The target was the co-chaperonin GroES from Coxiella burnetii.

Target sequence: MKIRPLHDRVVVRRLEEERTSAGGIVIPDSAAEKPSRGEVISVGPGKPLDNGEVRSLDVKVGDQILFGKYAGTEVKLAGDEYIVMREDDIMGVIEK

Starting minibinder sequence: SEVEDYRLWIPIIKLEIRGPQASQAELRGEIARLPNSFAGRRRKARDRRIIRMDERMIVDIRADLRAYKVEFREAQARAAAQ

Modelled complex:
Amino acid sequence: MKIRPLHDRVVVRRLEEERTSAGGIVIPDSAAEKPSRGEVISVGPGKPLDNGEVRSLDVKVGDQILFGKYAGTEVKLAGDEYIVMREDDIMGVIEK
Amino acid sequence: SEVEDYRLWIPIIKLEIRGPQASQAELRGEIARLPNSFAGRRRKARDRRIIRMDERMIVDIRADLRAYKVEFREAQARAAAQ
Repeated sequence: MKIRPLHDRVVVRRLEEERTSAGGIVIPDSAAEKPSRGEVISVGPGKPLDNGEVRSLDVKVGDQILFGKYAGTEVKLAGDEYIVMREDDIMGVIEK
Repeated sequence: SEVEDYRLWIPIIKLEIRGPQASQAELRGEIARLPNSFAGRRRKARDRRIIRMDERMIVDIRADLRAYKVEFREAQARAAAQ
């Protein structure tokens, strides 16, 4: 089953992170905990603009991204877990 | 089909509101616990800024949902015209 989200939504697979860095500072800010990492699995066609044009997304399938703790909605599709989020929820793309 | 896609995605997008709502609840609790010291007041101010950002996010998601529901109705009308 191919999964393509609507408009500016992106389907992401969470990348597992189990380590805290040695000596890392954990400040328990309620909403500002360390961002999560994920891999883009699918992207929507883009955000429709008021003038009828469609603005394409800046991320593409295969990109690794950073997103916030509360960003996105966890879903299970075809037995696999994904996160659906807005493009605006993406804090950045990790470059090699 | 187009209609089935909207039936799948609209409920999923509706749940996106839960993240910022959870953030707001957590921050309001923190504000209630912080002291009225200089450091405490600065932290409260930061938390309030984040709550405002969360509120804007909720508004934006709801606007998106309204647009999706219009598109869903249009897709249903197209399917019914066949």

Binding was never measured, and every structure and outcome described here came from computational prediction.

## Round 1: Pro20Arg+Asp60Glu

In the starting binder, Pro20 had no stable contact and Asp60 only grazed the target's Arg86. Mutating both left predicted binding essentially unchanged, so the starting design remained the current lead. Arg20 and Glu60 formed salt bridges with target Asp89 and Arg86, respectively, but each also approached a like charge, which may have cancelled the benefit.

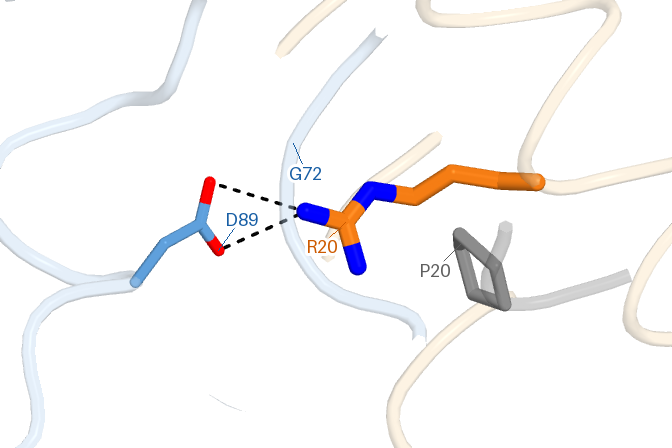
Pro20Arg near target Gly72 and Asp89, with the old side chain gray, the new one orange and target residues blue. Dashes in these pictures mark polar contacts in a single prediction; a bond that most other predictions lack is treated as absent in the text.

## Round 2: Ile13Val+Glu16Asp

Two binder side chains were shortened: Ile13, which lay against target Arg9, and Glu16, which formed a salt bridge with it. The variant was predicted to bind worse and was dropped. Both interactions survived, and Asp16 added a hydrogen bond to target Thr73, so the contacts did not explain the decline.

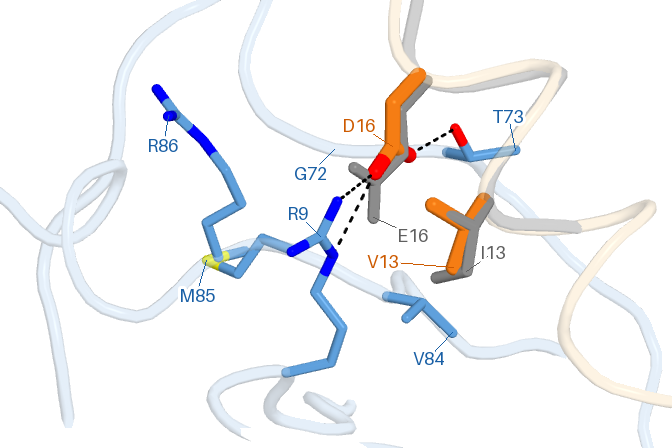
Ile13Val+Glu16Asp with target residues including Arg9 and Thr73.

## Round 3: Ser23Phe+Leu27Gln

On the binder's first helix, Ser23 rested against target Tyr70, whereas Leu27 had no consistent partner. The modelled interaction stayed about as strong, and neither mutation was kept. Neither new residue held a contact, suggesting that an aromatic ring at position 23 was poorly placed to stack with the tyrosine.

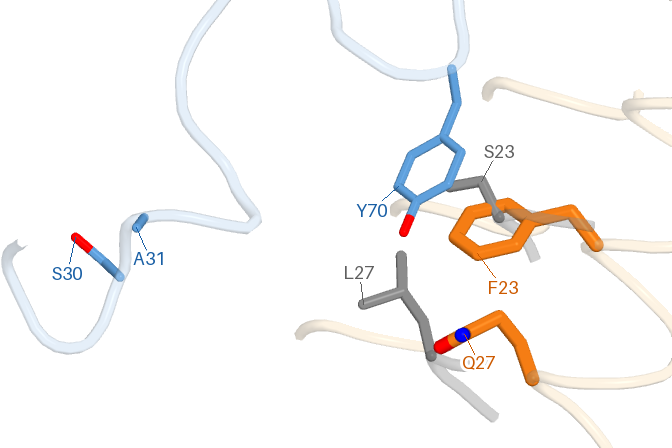
Ser23Phe+Leu27Gln with target Ser30, Ala31 and Tyr70.

## Round 4: Asp54Leu+Asp60Glu

On the binder's second helix, Asp54 made no lasting contact and Asp60 scarcely reached target Arg86. With both replaced, the modelled interaction became far stronger, and this design became the current lead. Leu54 packed against target Tyr70, as did binder Ile50, while Glu60 formed a salt bridge with Arg86. Exchanging a carboxylate for leucine plausibly gave the aromatic ring a nonpolar surface to lie on, although this round did not separate the mutations.

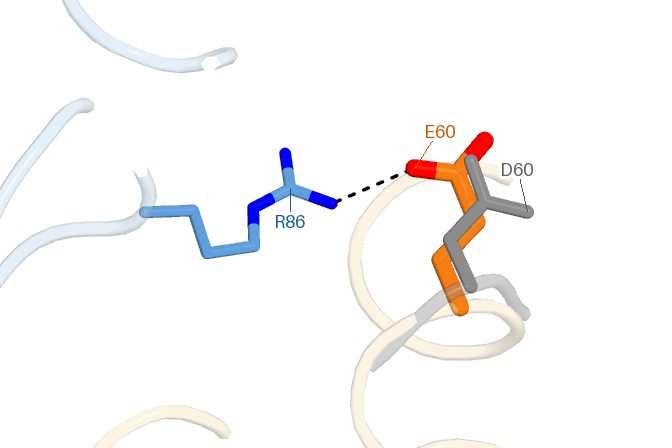
Asp60Glu beside target Arg86.

## Round 5: Arg18Asn+Leu54Asn

Asparagine replaced both binder Arg18, which had no regular partner, and Leu54, which touched target Tyr70. Predicted binding was far worse, and the pair was rejected. Neither asparagine engaged the target, and binder Ile50 also lost Tyr70. The likeliest cause was the loss of nonpolar packing around that ring, which a polar amide of similar size would not restore.

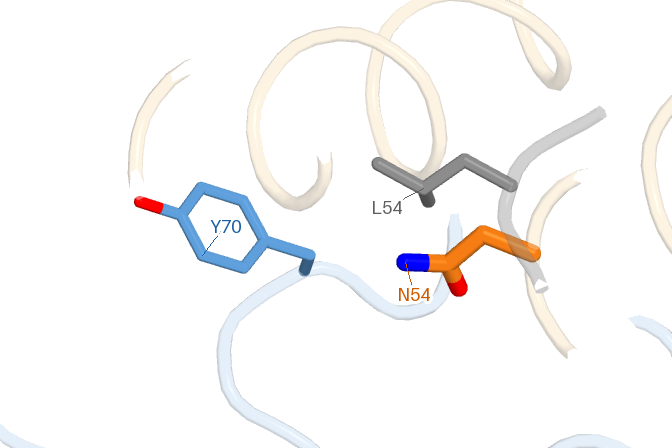
Leu54Asn with target Tyr70.

## Round 6: Ile13Val+Glu60Asp

This pair trimmed binder Ile13, next to target Arg9, and reverted Glu60, the partner of target Arg86. It made no appreciable difference to predicted binding, and the current lead stood. Val13 still met Arg9, and Asp60 maintained the salt bridge. The longer acid thus seemed dispensable, pointing to Leu54 as the main contributor in round 4.

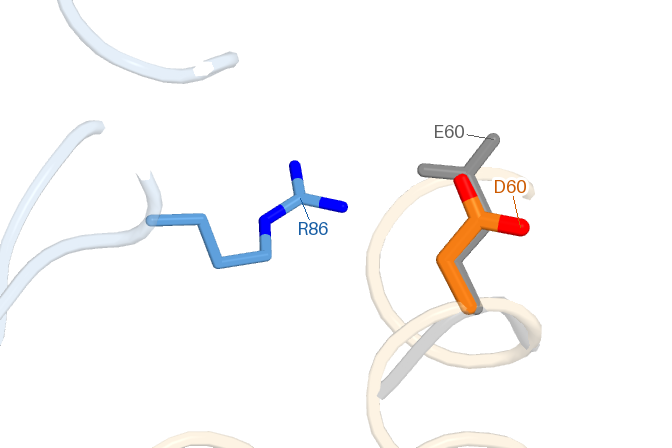
Glu60Asp beside target Arg86.

## Round 7: Pro20Arg+Val59Thr

Neither Pro20 nor Val59 of the binder had a persistent contact. The double mutant was predicted to bind slightly better and became the current lead. Thr59 stayed unengaged, but Arg20 formed a salt bridge with target Asp89 and hydrogen bonds to target Thr73 and the Tyr70 backbone. Binder Arg46 also paired with target Asp29. Unlike in round 1, Arg20 avoided target Arg86 and found hydrogen-bond partners, which may explain the different result.

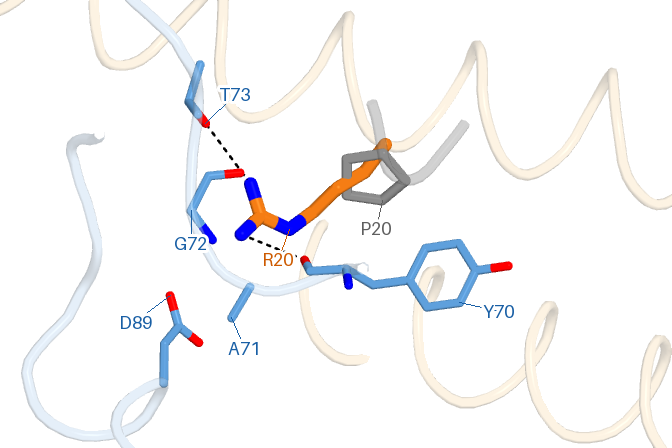
Pro20Arg with target Tyr70, Ala71, Gly72, Thr73 and Asp89.

## Round 8: Trp9Tyr+Leu54Ile

Binder Trp9 nestled among target Ile3, Arg4, Pro5, Leu6, Val11 and Val84 and hydrogen-bonded to the Arg4 backbone, while Leu54 met target Tyr70. The two mutations made the modelled interaction far weaker and were discarded. Ile54 still touched Tyr70, but Tyr9 lost Val11 and Arg4, including the hydrogen bond. The smaller ring probably could not reproduce the indole's fit, though isoleucine's different branching may also have mattered.

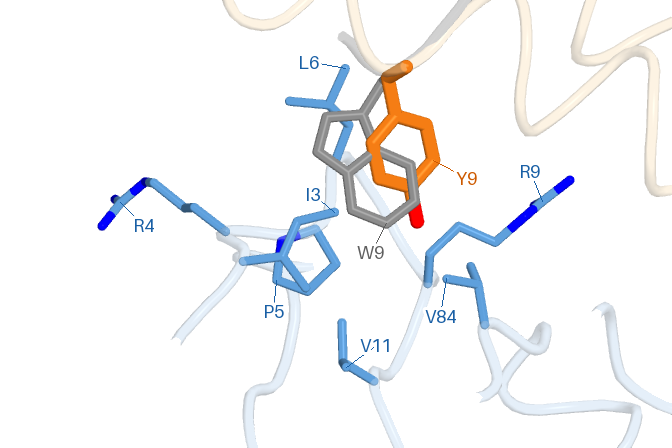
Trp9Tyr among target residues including Ile3, Arg4, Val11 and Val84.

## Round 9: Tyr6Val+Met53Ile

Binder Tyr6 leaned on target Leu6, and binder Met53 on target Tyr70. Their replacement was predicted to worsen binding and was not retained. Val6 preserved its contact, whereas Ile53 no longer reached the target. Reduced coverage of Tyr70 was a plausible cause, as was placing two β-branched residues in helices, which accommodate them less readily.

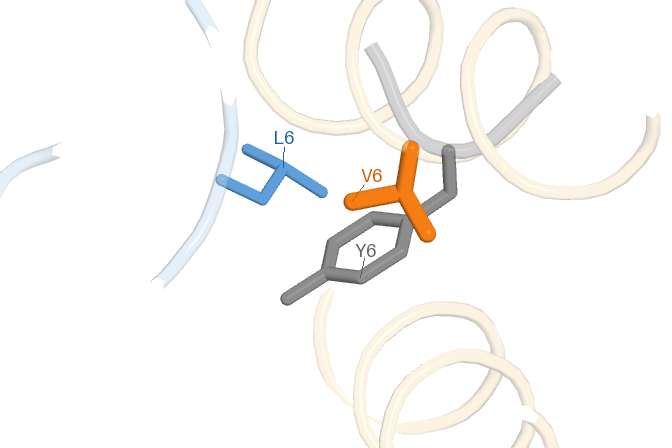
Tyr6Val beside target Leu6.

## Round 10: Trp9Glu+Ile50Trp

Binder Trp9 occupied the largely nonpolar site around target Ile3, Val11 and Val84, and Ile50 bordered target Tyr70. This variant was predicted to bind far worse and was set aside. Glu9 retained only target Leu6, while Trp50 kept Tyr70 and added target Ala32 and Glu33. That extra packing apparently could not compensate for exchanging a large indole for a charged group at position 9.

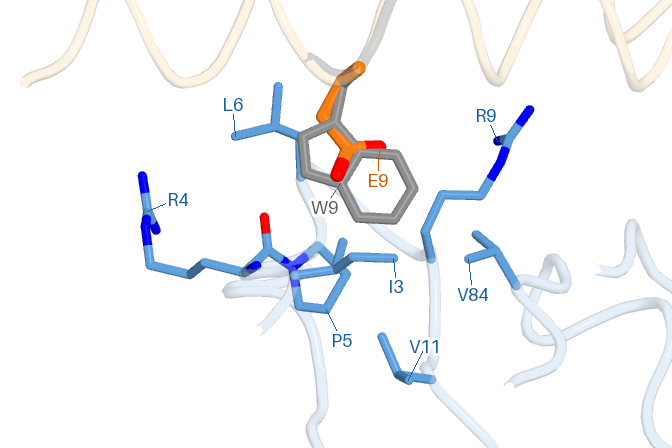
Trp9Glu among target residues including Ile3, Leu6, Val11 and Val84.

## Round 11: Asp5Glu+Met57Tyr

Binder Asp5 formed a salt bridge with target Arg4, and Met57 brushed target Tyr70, Arg86 and Asp89. The modelled interaction weakened, leaving the current lead in place. Glu5 kept the bridge and Tyr57 settled against Arg86, but binder Met53 lost Tyr70 and binder Arg20 lost its hydrogen bond to target Thr73. The rigid ring may have displaced its neighbours.

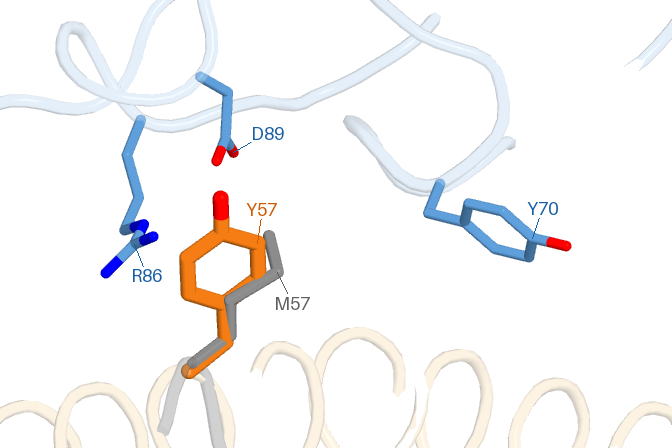
Met57Tyr with target Tyr70, Arg86 and Asp89.

## Round 12: Glu16Thr+Tyr68Gly

Binder Glu16 paired with target Arg9 and touched Thr73, while binder Tyr68 covered target Leu6 and His7 and hydrogen-bonded to the Leu6 backbone. Predicted binding fell sharply, and the mutations were abandoned. The binder could not be placed reliably, so no new contacts could be assigned. Losing a charge, removing a ring and destabilising a helix with glycine could each have contributed.

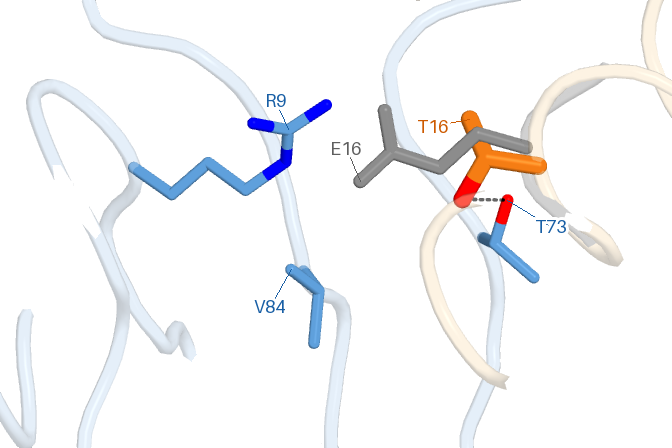
Glu16Thr with target Arg9, Thr73 and Val84.

## Round 13: Arg18Glu+Glu71Leu

Binder Arg18 lacked a target partner, whereas Glu71 hydrogen-bonded to target His7. The variant was predicted to bind about as well as the current lead and was not adopted. Glu18 remained free, and Leu71 packed against His7. New contacts, including a hydrogen bond from binder Tyr6 to His7, may have offset the loss of polar interactions with target Arg4.

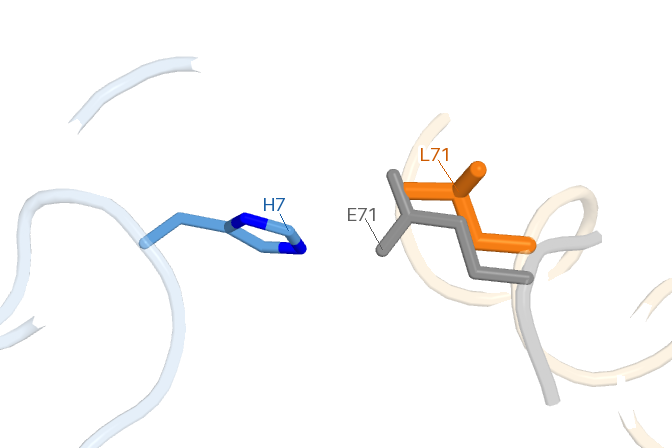
Glu71Leu beside target His7.

## Round 14: Ile13Val+Arg18Ser

Smaller residues replaced binder Ile13, which contacted target Arg9, and the unengaged Arg18. A slight strengthening of the modelled interaction made this the current lead. Val13 only skimmed Arg9, Ser18 found no partner, and binder Arg46 lost its salt bridge to target Asp29. The contacts therefore offered no explanation for the gain.

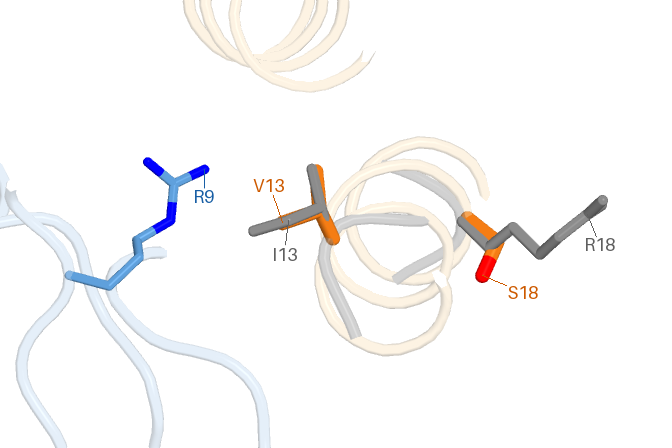
Ile13Val+Arg18Ser with target Arg9.

## Round 15: Leu27Ile+Arg46Trp

Binder Leu27 now lay at the fringe of target Tyr70, and Arg46 had no stable contact. Predicted binding hardly moved, and neither mutation was carried forward. Ile27 packed against Tyr70 and Trp46 grazed target Glu33, additions that were perhaps too peripheral to matter.

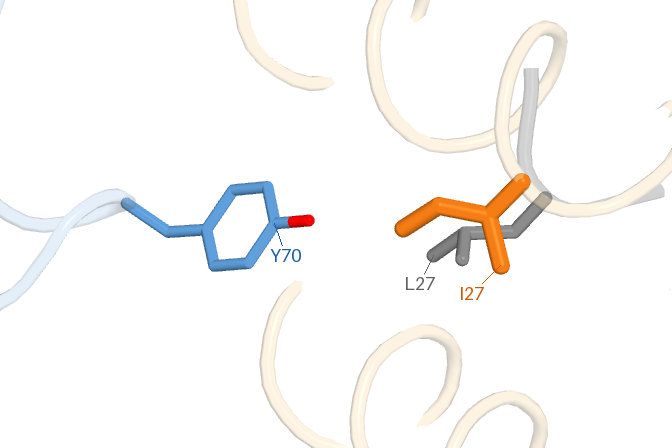
Leu27Ile beside target Tyr70.

## Round 16: Asp5Tyr+Ile12Ser

Binder Asp5 paired with target Arg4, and Ile12 sat against target Val84. The mutant was predicted to bind slightly worse and was not kept. Tyr5 traded the salt bridge for hydrogen bonds and packing along target Arg4, Pro5 and Leu6. Ser12 made only marginal contacts with target Thr73 and Val75, and binder Trp9 lost target Arg9 and Val11 while gaining Leu77. Looser packing on the target's strands may have outweighed the new hydrogen bonds.

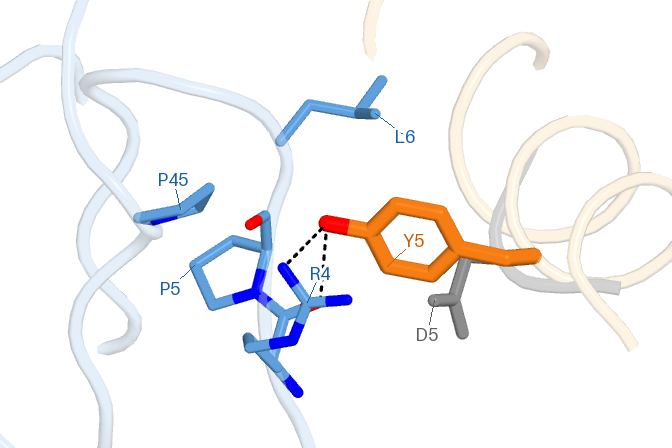
Asp5Tyr with target Arg4, Pro5, Leu6 and Pro45.

## The final design and its interface

The best design was the lead from round 14, carrying Ile13Val+Arg18Ser+Pro20Arg+Asp54Leu+Val59Thr+Asp60Glu. It was predicted to bind far better than the starting binder, with a confidently modelled interface.

Final sequence: SEVEDYRLWIPIVKLEISGRQASQAELRGEIARLPNSFAGRRRKARDRRIIRMLERMITEIRADLRAYKVEFREAQARAAAQ

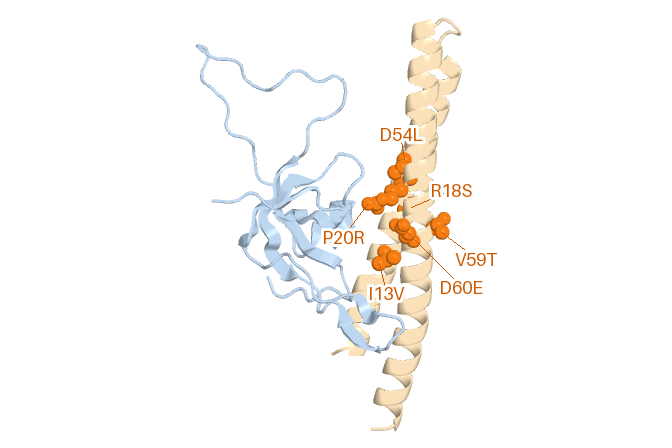
The final complex, with the target pale blue, the binder pale orange and side chains that differ from the start as orange spheres.

The predictions favored two nonpolar anchors on the binder. One was tryptophan at position 9, flanked by Tyr6 and Ile12, lying between the target's N-terminal loop and its Val11 and Val84. The other was the aliphatic cluster of Ile50, Met53 and especially Leu54 around target Tyr70.

Around these anchors, the favored designs matched the target's charges, with binder Glu16 and Asp64 facing Arg9, either acid at position 60 facing Arg86, and binder Arg20 facing Asp89. They also kept the binder's aromatic Tyr68 over target Leu6 and His7. Binder positions 13, 18, 27, 46 and 71 appeared more permissive.

Because mutations came in pairs, individual effects remained inferences. Within that limit, the predictions argued against a smaller or charged residue at binder position 9, a polar one at 54, a bulky ring at 57, and shorter side chains at 16, 53 or 68.